The target was a DUF6957 family protein from Marinobacter.

Target sequence: MNADTIVRNWYLVDFTQDGKRLEKRVLWGIVVEDRKGRWIPGDWCCTSLVLEEFEDQLFKTRNSLYQADGEGIRMEAPVETVELLRAGYSPDQWEALASIRSTLNSGSTGDS

Starting minibinder sequence: PSEAERERRDLARIVELIRRLHARGIDLEKVLLHGLNDPNASEEDRADAAEFRRLFNGLVARKHRALAEEAAQ

Computed backbone of the complex, before any changes:
């Protein structure tokens, strides 16, 4: 199979709602090559739903086949994060924000 | 100041802006996606949200450029 698009530095994100997996996933990554002319090398991309996964990190959406090259991250995220992923915020950027807020919620202040 | 010093300064400012906005109940994800559009928001809230959005997106753009350079190797 010949991929339409090759990505690196990629994340496969499985969405959850109320702590349960929704059987919905997307691929986020940095485009190395795109034969369909949607992206130039170096662009970030967030795919539509990944419908099938084949050997060697090959992911199929309704209209495209993506080769994920090299190491990536497989993770879960709340379904609400899909808007951030589609706006170009990678999972690690979103998680950094959540981590900072978690520190604030732990009550680290109060002794002034 | 060095590039590393600027980055540390920008990150420290982002953390402070997150603290200020969070304390006032402002949804940071909505600010990143849409800006602060509440007609009742104070000028201080609007300024803090705009600065947070600008600085955070600057770090995002820097990260994307670094990832793109890495991916090209």
């Amino acid at each position: 199979m010949n991929a339409d698009t090759i990505v690196r530095n990629w994340y496969l994100v499985d969405f959850t709602q109320d702590g349960k997996r929704l059987e919905k996933r997307v691929l986020w990554g940095i485009v190395v090559e795109d034969r369909k002319g949607r992206w130039i090398p170096g662009d970030w991309c967030c795919t539509s739903l990944v419908l099938e996964e084949f050997e060697d990190q090959l992911f199929k959406t309704r209209n495209s086949l993506y080769q994920a090259d090299g190491e990536g991250i497989r993770m879960e995220a709340p379904v609400e994060t899909v808007e951030l992923l589609r706006a170009g915020y990678s999972p690690d950027q979103w998680e950094a924000l959540a981590s900072i807020r978690s520190t604030l919620n732990s009550g680290s202040t109060g002794d002034s | 100041p060095s590039e590393a010093e600027r980055e540390r300064r920008d990150l420290a400012r982002i953390v402070e802006l997150i603290r200020r906005l969070h304390a006032r109940g402002i949804d940071l994800e909505k600010v990143l996606l849409h800006g602060l559009n509440d007609p009742n928001a104070s000028e201080e809230d609007r300024a803090d949200a705009a600065e947070f959005r600008r600085l955070f997106n600057g770090l995002v753009a820097r990260k994307h450029r670094a990832l793109a350079e890495e991916a090209a190797q």

Nothing was measured at the bench; every structure and every effect on binding was computed.

The first trial swapped the binder's glutamate 29 to tyrosine and lysine 63 to glutamate, and was predicted to boost binding. In helix 2, Glu29 had formed a salt bridge with target Arg101. Tyr29 gave this up but kept the packing against target Leu84 and Leu97 and reached Thr81, a largely nonpolar patch that plausibly suited a ring. In helix 3, Glu63 traded a salt bridge with target Asp92 for a hydrogen bond to Gln93, despite the like charge nearby. Neither swap could be credited alone. Both entered the template, the best design so far and the basis for further swaps.

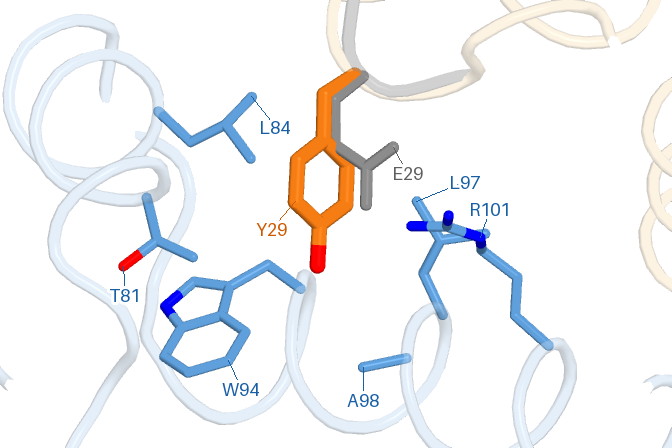
Glutamate 29 to tyrosine near target Leu84, Leu97 and Arg101, with the old side chain gray, the new one orange and the target's residues blue. Each close-up shows one of several predicted models, with close polar atoms joined by dashes; the text goes by what most predictions agree on, which may be fewer bonds.

Judged against the template, glutamate 63 to asparagine with glutamate 70 to valine greatly diminished predicted binding. Glu63 had bonded to target Gln93, whereas Glu70 had only grazed Asn9. The variant could not be placed reliably on the target, leaving no new contacts to explain the loss.

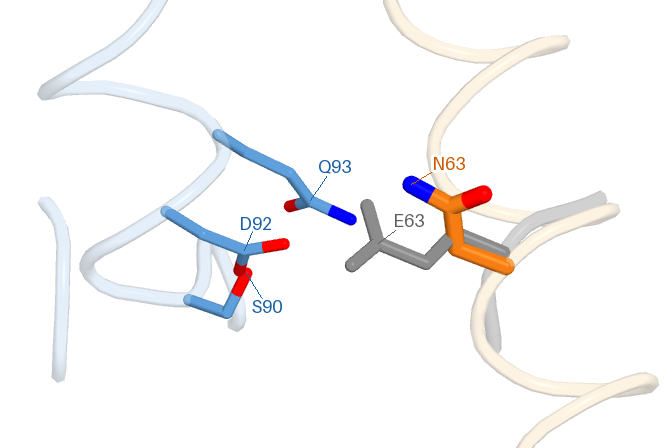
Glutamate 63 to asparagine beside target Ser90, Asp92 and Gln93.

With leucine 67 and alanine 68 both swapped to methionine, computed affinity fell sharply. Leu67 had rested on target Asn9 and Ile30, and Ala68 on Gly42. No trustworthy complex emerged. An alanine lying against glycine suggested a close approach with little room for a long side chain.

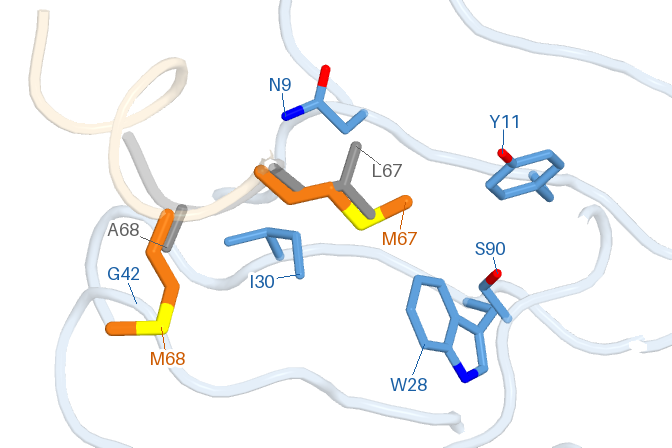
Leucine 67 and alanine 68 to methionine near target Asn9, Trp28, Ile30 and Gly42.

Glutamate 63 to aspartate with leucine 67 to valine appeared to compromise binding in the model. The shorter Asp63 no longer bonded to target Gln93. Val67 still met target Asn9 and Ile30 but lost the backbone hydrogen bond to Asn9. Although binder Tyr29 gained contacts, His64 and Ala68 parted from target Gly88 and Gly42, respectively, hinting that the end of helix 3 sat less snugly.

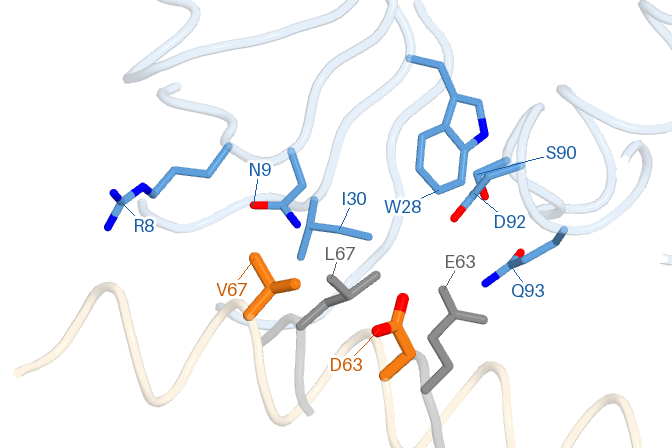
Leucine 67 to valine and glutamate 63 to aspartate near target Asn9, Ile30 and Gln93.

Relative to the template, leucine 67 to methionine with alanine 72 to leucine conferred improved predicted binding. Met67 kept the backbone bond to target Asn9 and packed against Trp28 and Ile30. Where Ala72 had just brushed target Arg8, Leu72 covered the loop at Pro41 and Gly42, probably burying more nonpolar surface. Both swaps were carried forward. Since Met67 was accommodated here, Met68 became the likelier cause of the earlier double-methionine loss.

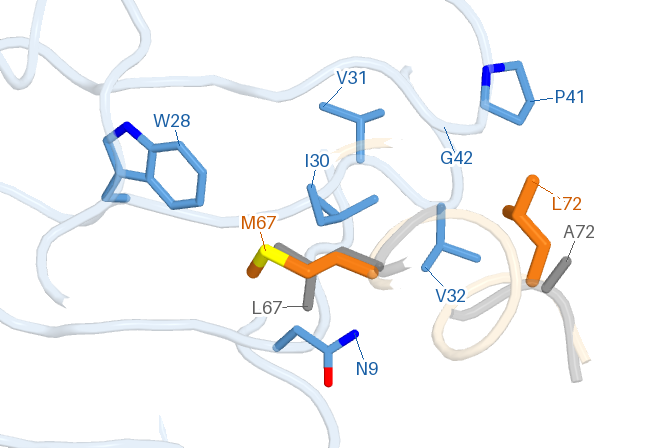
Leucine 67 to methionine and alanine 72 to leucine near target Trp28, Ile30, Pro41 and Gly42.

After glutamate 63 and leucine 72 were both swapped to alanine, modelled affinity was far below the template's. Ala63 could not hydrogen-bond to target Gln93, and Ala72 no longer reached Pro41 and Gly42. Two contacts went at once, so their shares of the loss were unknown.

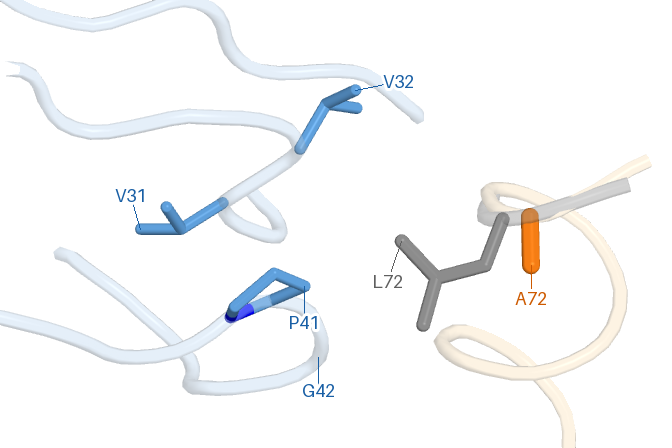
Leucine 72 to alanine beside target Pro41 and Gly42.

Arginine 19 to phenylalanine with valine 60 to threonine was predicted to weaken binding severely. In helix 1, Phe19 lay against target Leu104, as the arginine had. Thr60, however, lost valine's packing with target Tyr89 and Gln93, perhaps because a hydroxyl was ill suited to that site. The whole binder shifted, and its His64 left target Trp44 and Gly88.

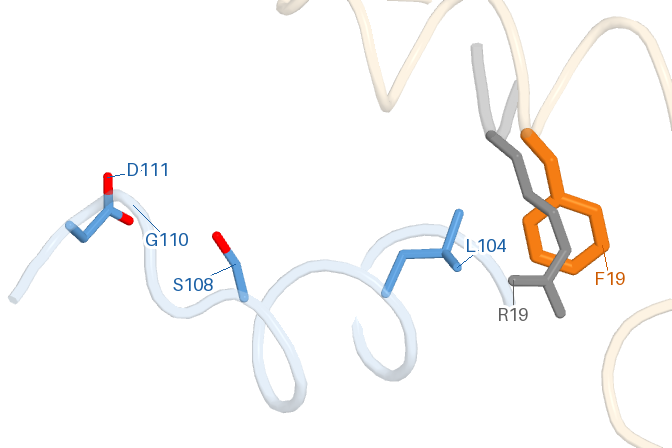
Arginine 19 to phenylalanine beside target Leu104.

Set against the template, valine 60 to alanine with histidine 64 to asparagine improved computed binding. Ala60 retained contact with target Tyr89 and Gln93 and added a backbone hydrogen bond to Gln93. Asn64 gave up histidine's packing on target Trp44, but kept the bond to the Gly88 backbone and made another to Gln93. The smaller pair may have let helix 3 settle closer, and both joined the template.

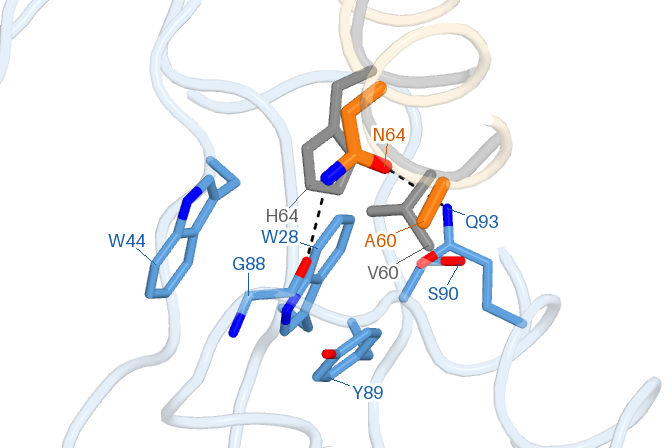
Histidine 64 to asparagine and valine 60 to alanine near target Trp44, Gly88, Tyr89 and Gln93.

With leucine 28 to glutamine and glutamate 70 to serine, predicted affinity was essentially retained. Leu28 had packed against target Leu97 and Arg101. Gln28 instead hydrogen-bonded to Arg101, which also gained a salt bridge from binder Asp27, so polar contacts seemed to offset the lost packing. Ser70, like the glutamate, hardly met target Asn9. The template stayed as it was.

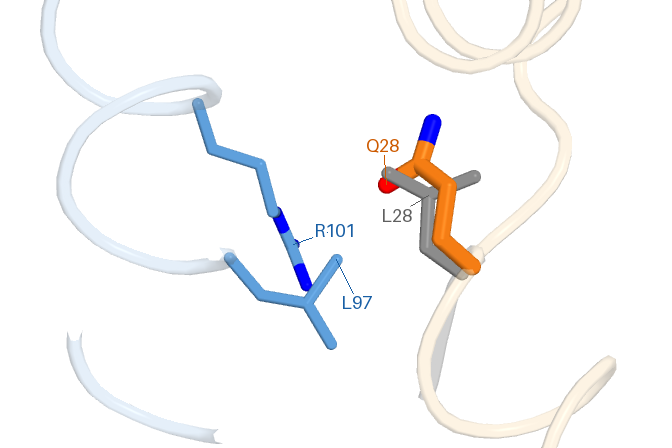
Leucine 28 to glutamine beside target Leu97 and Arg101.

Leucine 28 to glutamine, this time with lysine 30 to alanine, appeared neutral in the model. Gln28 again exchanged packing for a bond to target Arg101, and neither residue at position 30 engaged the target consistently. Position 28 seemed able to use either the aliphatic stem or the polar tip of that arginine. Neither swap was kept.

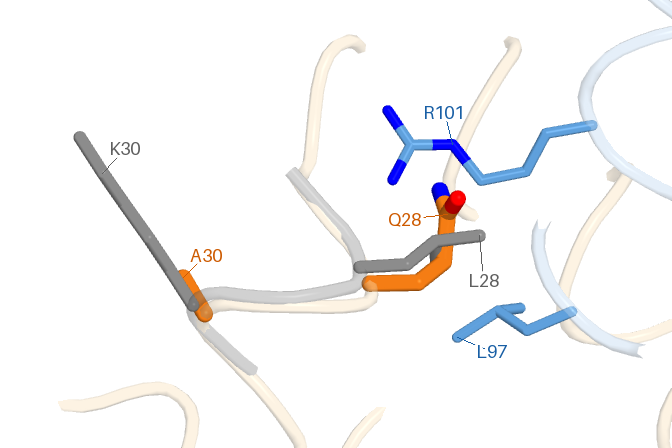
Leucine 28 to glutamine and lysine 30 to alanine, with target Leu97 and Arg101.

Compared with the template, glutamate 3 to aspartate with phenylalanine 56 to methionine diminished predicted binding. Position 3 made no lasting contact in either form, which pointed to position 56. Phe56 had spanned target Tyr89 and Gln93, whereas Met56 met only Tyr89, and the binder's Asn57 and Ala60 each lost a contact too. The rigid ring probably supported this whole cluster.

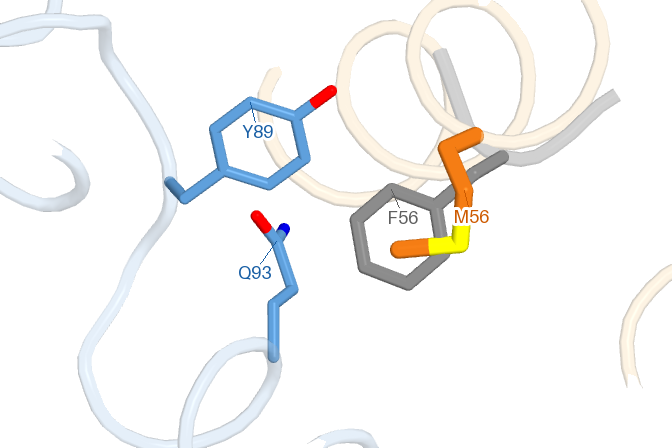
Phenylalanine 56 to methionine beside target Tyr89 and Gln93.

For glutamate 63 to tyrosine with leucine 72 to threonine, computed affinity dropped steeply. Tyr63 packed against target Gln93 but moved its hydrogen bond to Asp92. Thr72 touched target Pro41 without covering Gly42, and binder Met67 lost target Trp28. As with the double-alanine swap, the loss accompanied a smaller residue at 72, but position 63 had again changed with it.

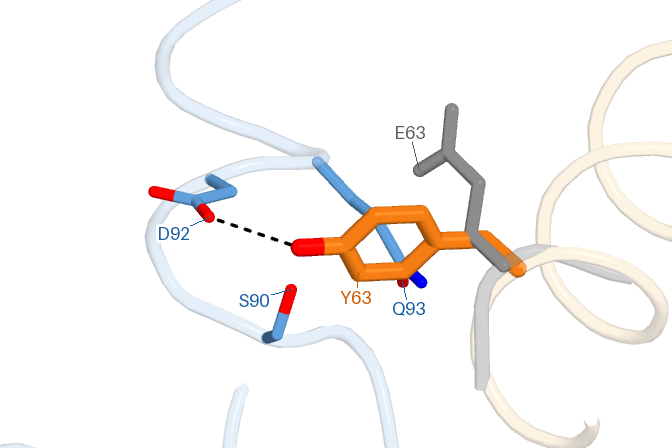
Glutamate 63 to tyrosine beside target Ser90, Asp92 and Gln93.

Asparagine 57 to arginine with alanine 68 to valine was predicted to compromise binding badly. Asn57 had both hydrogen-bonded to and packed against target Tyr89, which Arg57 scarcely reached. Val68 added contact with target Ile30, but binder Leu72 came off Gly42. Extra bulk at 68 may have propped the helix away, consistent with the methionine result.

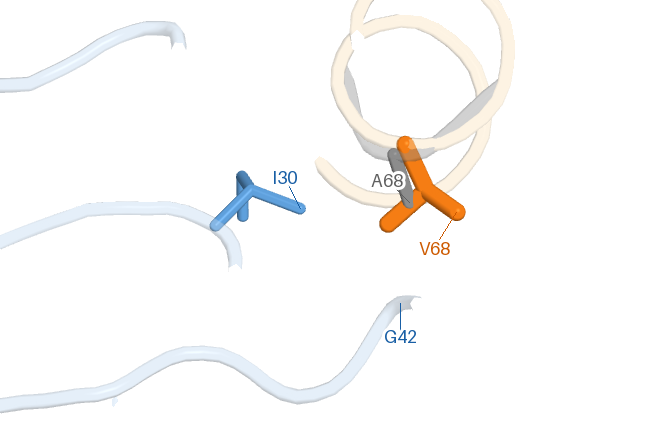
Alanine 68 to valine beside target Ile30 and Gly42.

Judged against the template, phenylalanine 52 to leucine with alanine 71 to valine conferred much poorer modelled binding. Phe52 had only skimmed target Leu97, and Leu52 made no stable contact. Val71 gained target Val32 but lost alanine's backbone bond to Arg8, while binder Met67 lost its bond to Asn9. Crowding at 71 was a plausible cause, though Phe52 might also have supported the binder's own fold.

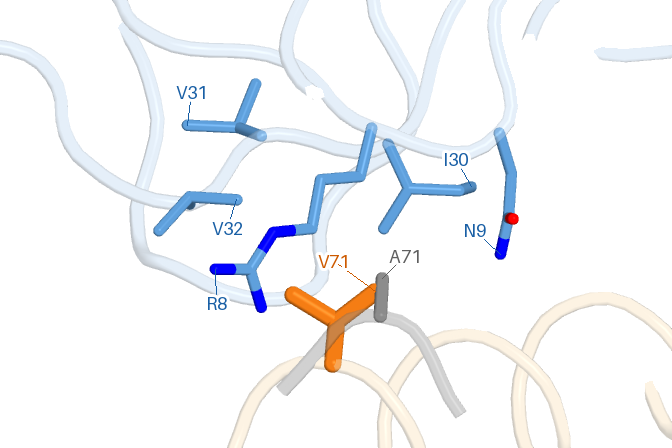
Alanine 71 to valine near target Arg8, Asn9, Ile30 and Val32.

With glutamate 63 to aspartate and glutamate 70 to arginine, expected affinity was about unchanged, and so the template stood. Asp63 lost the bond to target Gln93, and Arg70 remained at the fringe of Asn9. That bond thus looked dispensable in this template, casting some suspicion on Val67 in the earlier trial with Asp63.

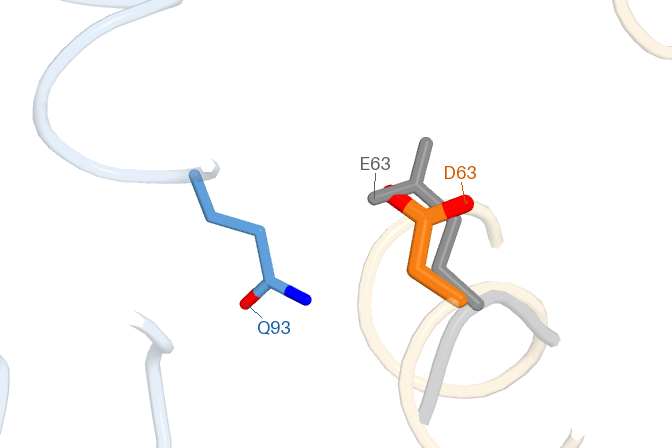
Glutamate 63 to aspartate beside target Gln93.

Leucine 33 to asparagine with glutamate 63 to aspartate appeared to impair binding severely in the model. No dependable binding arrangement was found. Since Asp63 had just been tolerated, Asn33 was the likelier cause. Leu33 had packed against target Glu83 and Leu84, a nonpolar contact that a short amide would replace poorly.

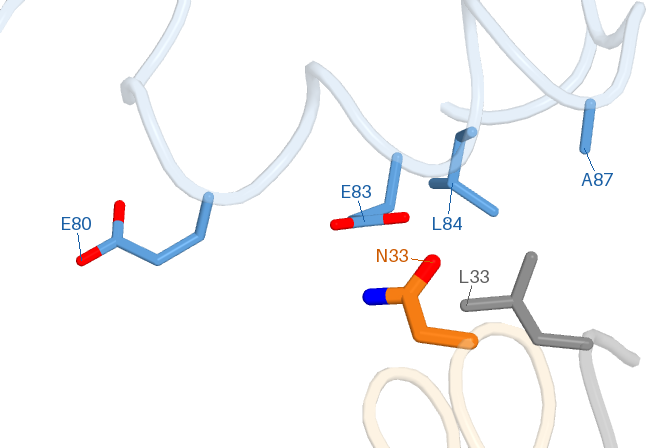
Leucine 33 to asparagine near target Glu83, Leu84 and Ala87.

Against the template, leucine 32 to phenylalanine with alanine 60 to isoleucine greatly reduced predicted binding. Phe32 added target Leu97 to its contacts with Leu84 and Tyr89, but binder Ile18 and Leu28 both lost Leu97. Ile60 kept the packing but not the backbone bond to target Gln93, and binder Phe56 left Tyr89. The larger residues seemed to displace their neighbors from an already filled interface.

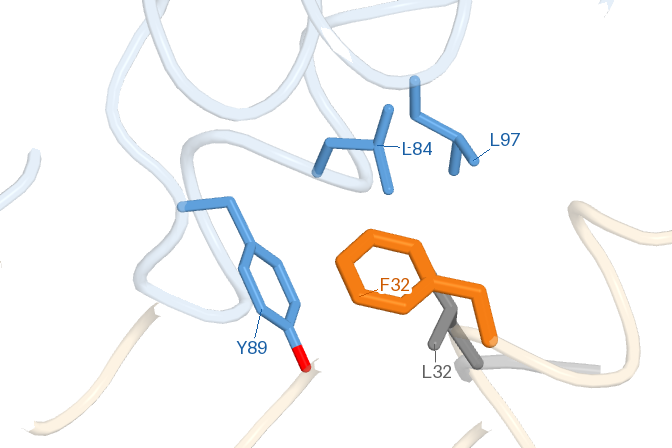
Leucine 32 to phenylalanine among target Leu84, Tyr89 and Leu97.

After tyrosine 29 to alanine with methionine 67 to leucine, computed affinity remained about level. Ala29 shed the packing on target Trp94 and Leu97 and the hydrogen bond to Trp94, and barely met Leu84. Leu67 lost target Trp28 but kept Ile30 and the bond to Asn9. The contacts did not explain why so much could be removed at so little cost. Neither swap was adopted.

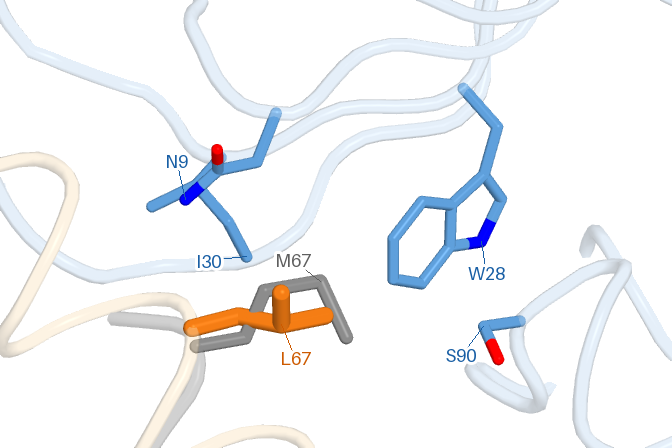
Methionine 67 to leucine near target Asn9, Trp28 and Ile30.

The best design overall was therefore the template carrying Tyr29, Ala60, Glu63, Asn64, Met67 and Leu72. It had a confidently modelled interface and was predicted to bind far better than the starting design.

Final sequence: PSEAERERRDLARIVELIRRLHARGIDLYKVLLHGLNDPNASEEDRADAAEFRRLFNGLAARENRAMAEEALQ

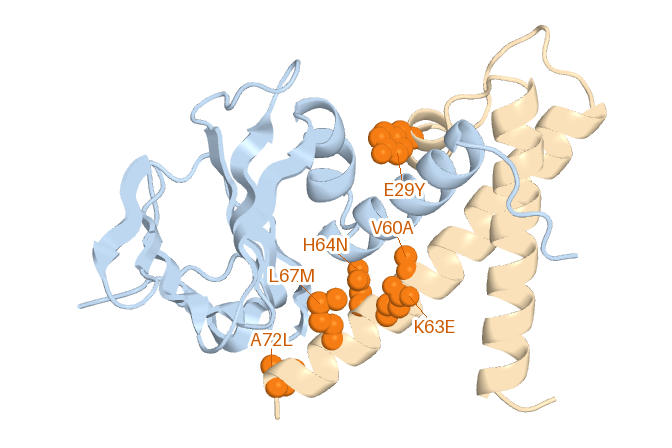
The final complex, with the target pale blue, the binder pale orange and the side chains that differ from the start as orange spheres.

Because swaps came in pairs, preferences at single positions remained inferences. On the target's helical face, the predictions favored leucines at binder positions 32 and 33 against target Leu84 and its neighbors. Binder Ile18, Arg19 and His22 continued the interface along target Leu97, Ile100, Leu104 and Asn105. Around target Tyr89 and Gln93, the favored binder residues were an aromatic at 56, alanine at 60 and short hydrogen-bonding amides at 57 and 64. Over the target's strands and Pro41 loop, they were methionine or leucine at 67, alanines at 68 and 71, and leucine at 72.

Binder positions 28, 29, 30 and 70 allowed some latitude, and 63 accepted either acidic residue. The predictions disfavored added bulk at 32, 60, 68 and 71, polar residues at 33 and 60, valine at 67 and smaller side chains at 72. Extra contacts from a larger residue tended not to help when its neighbors lost theirs.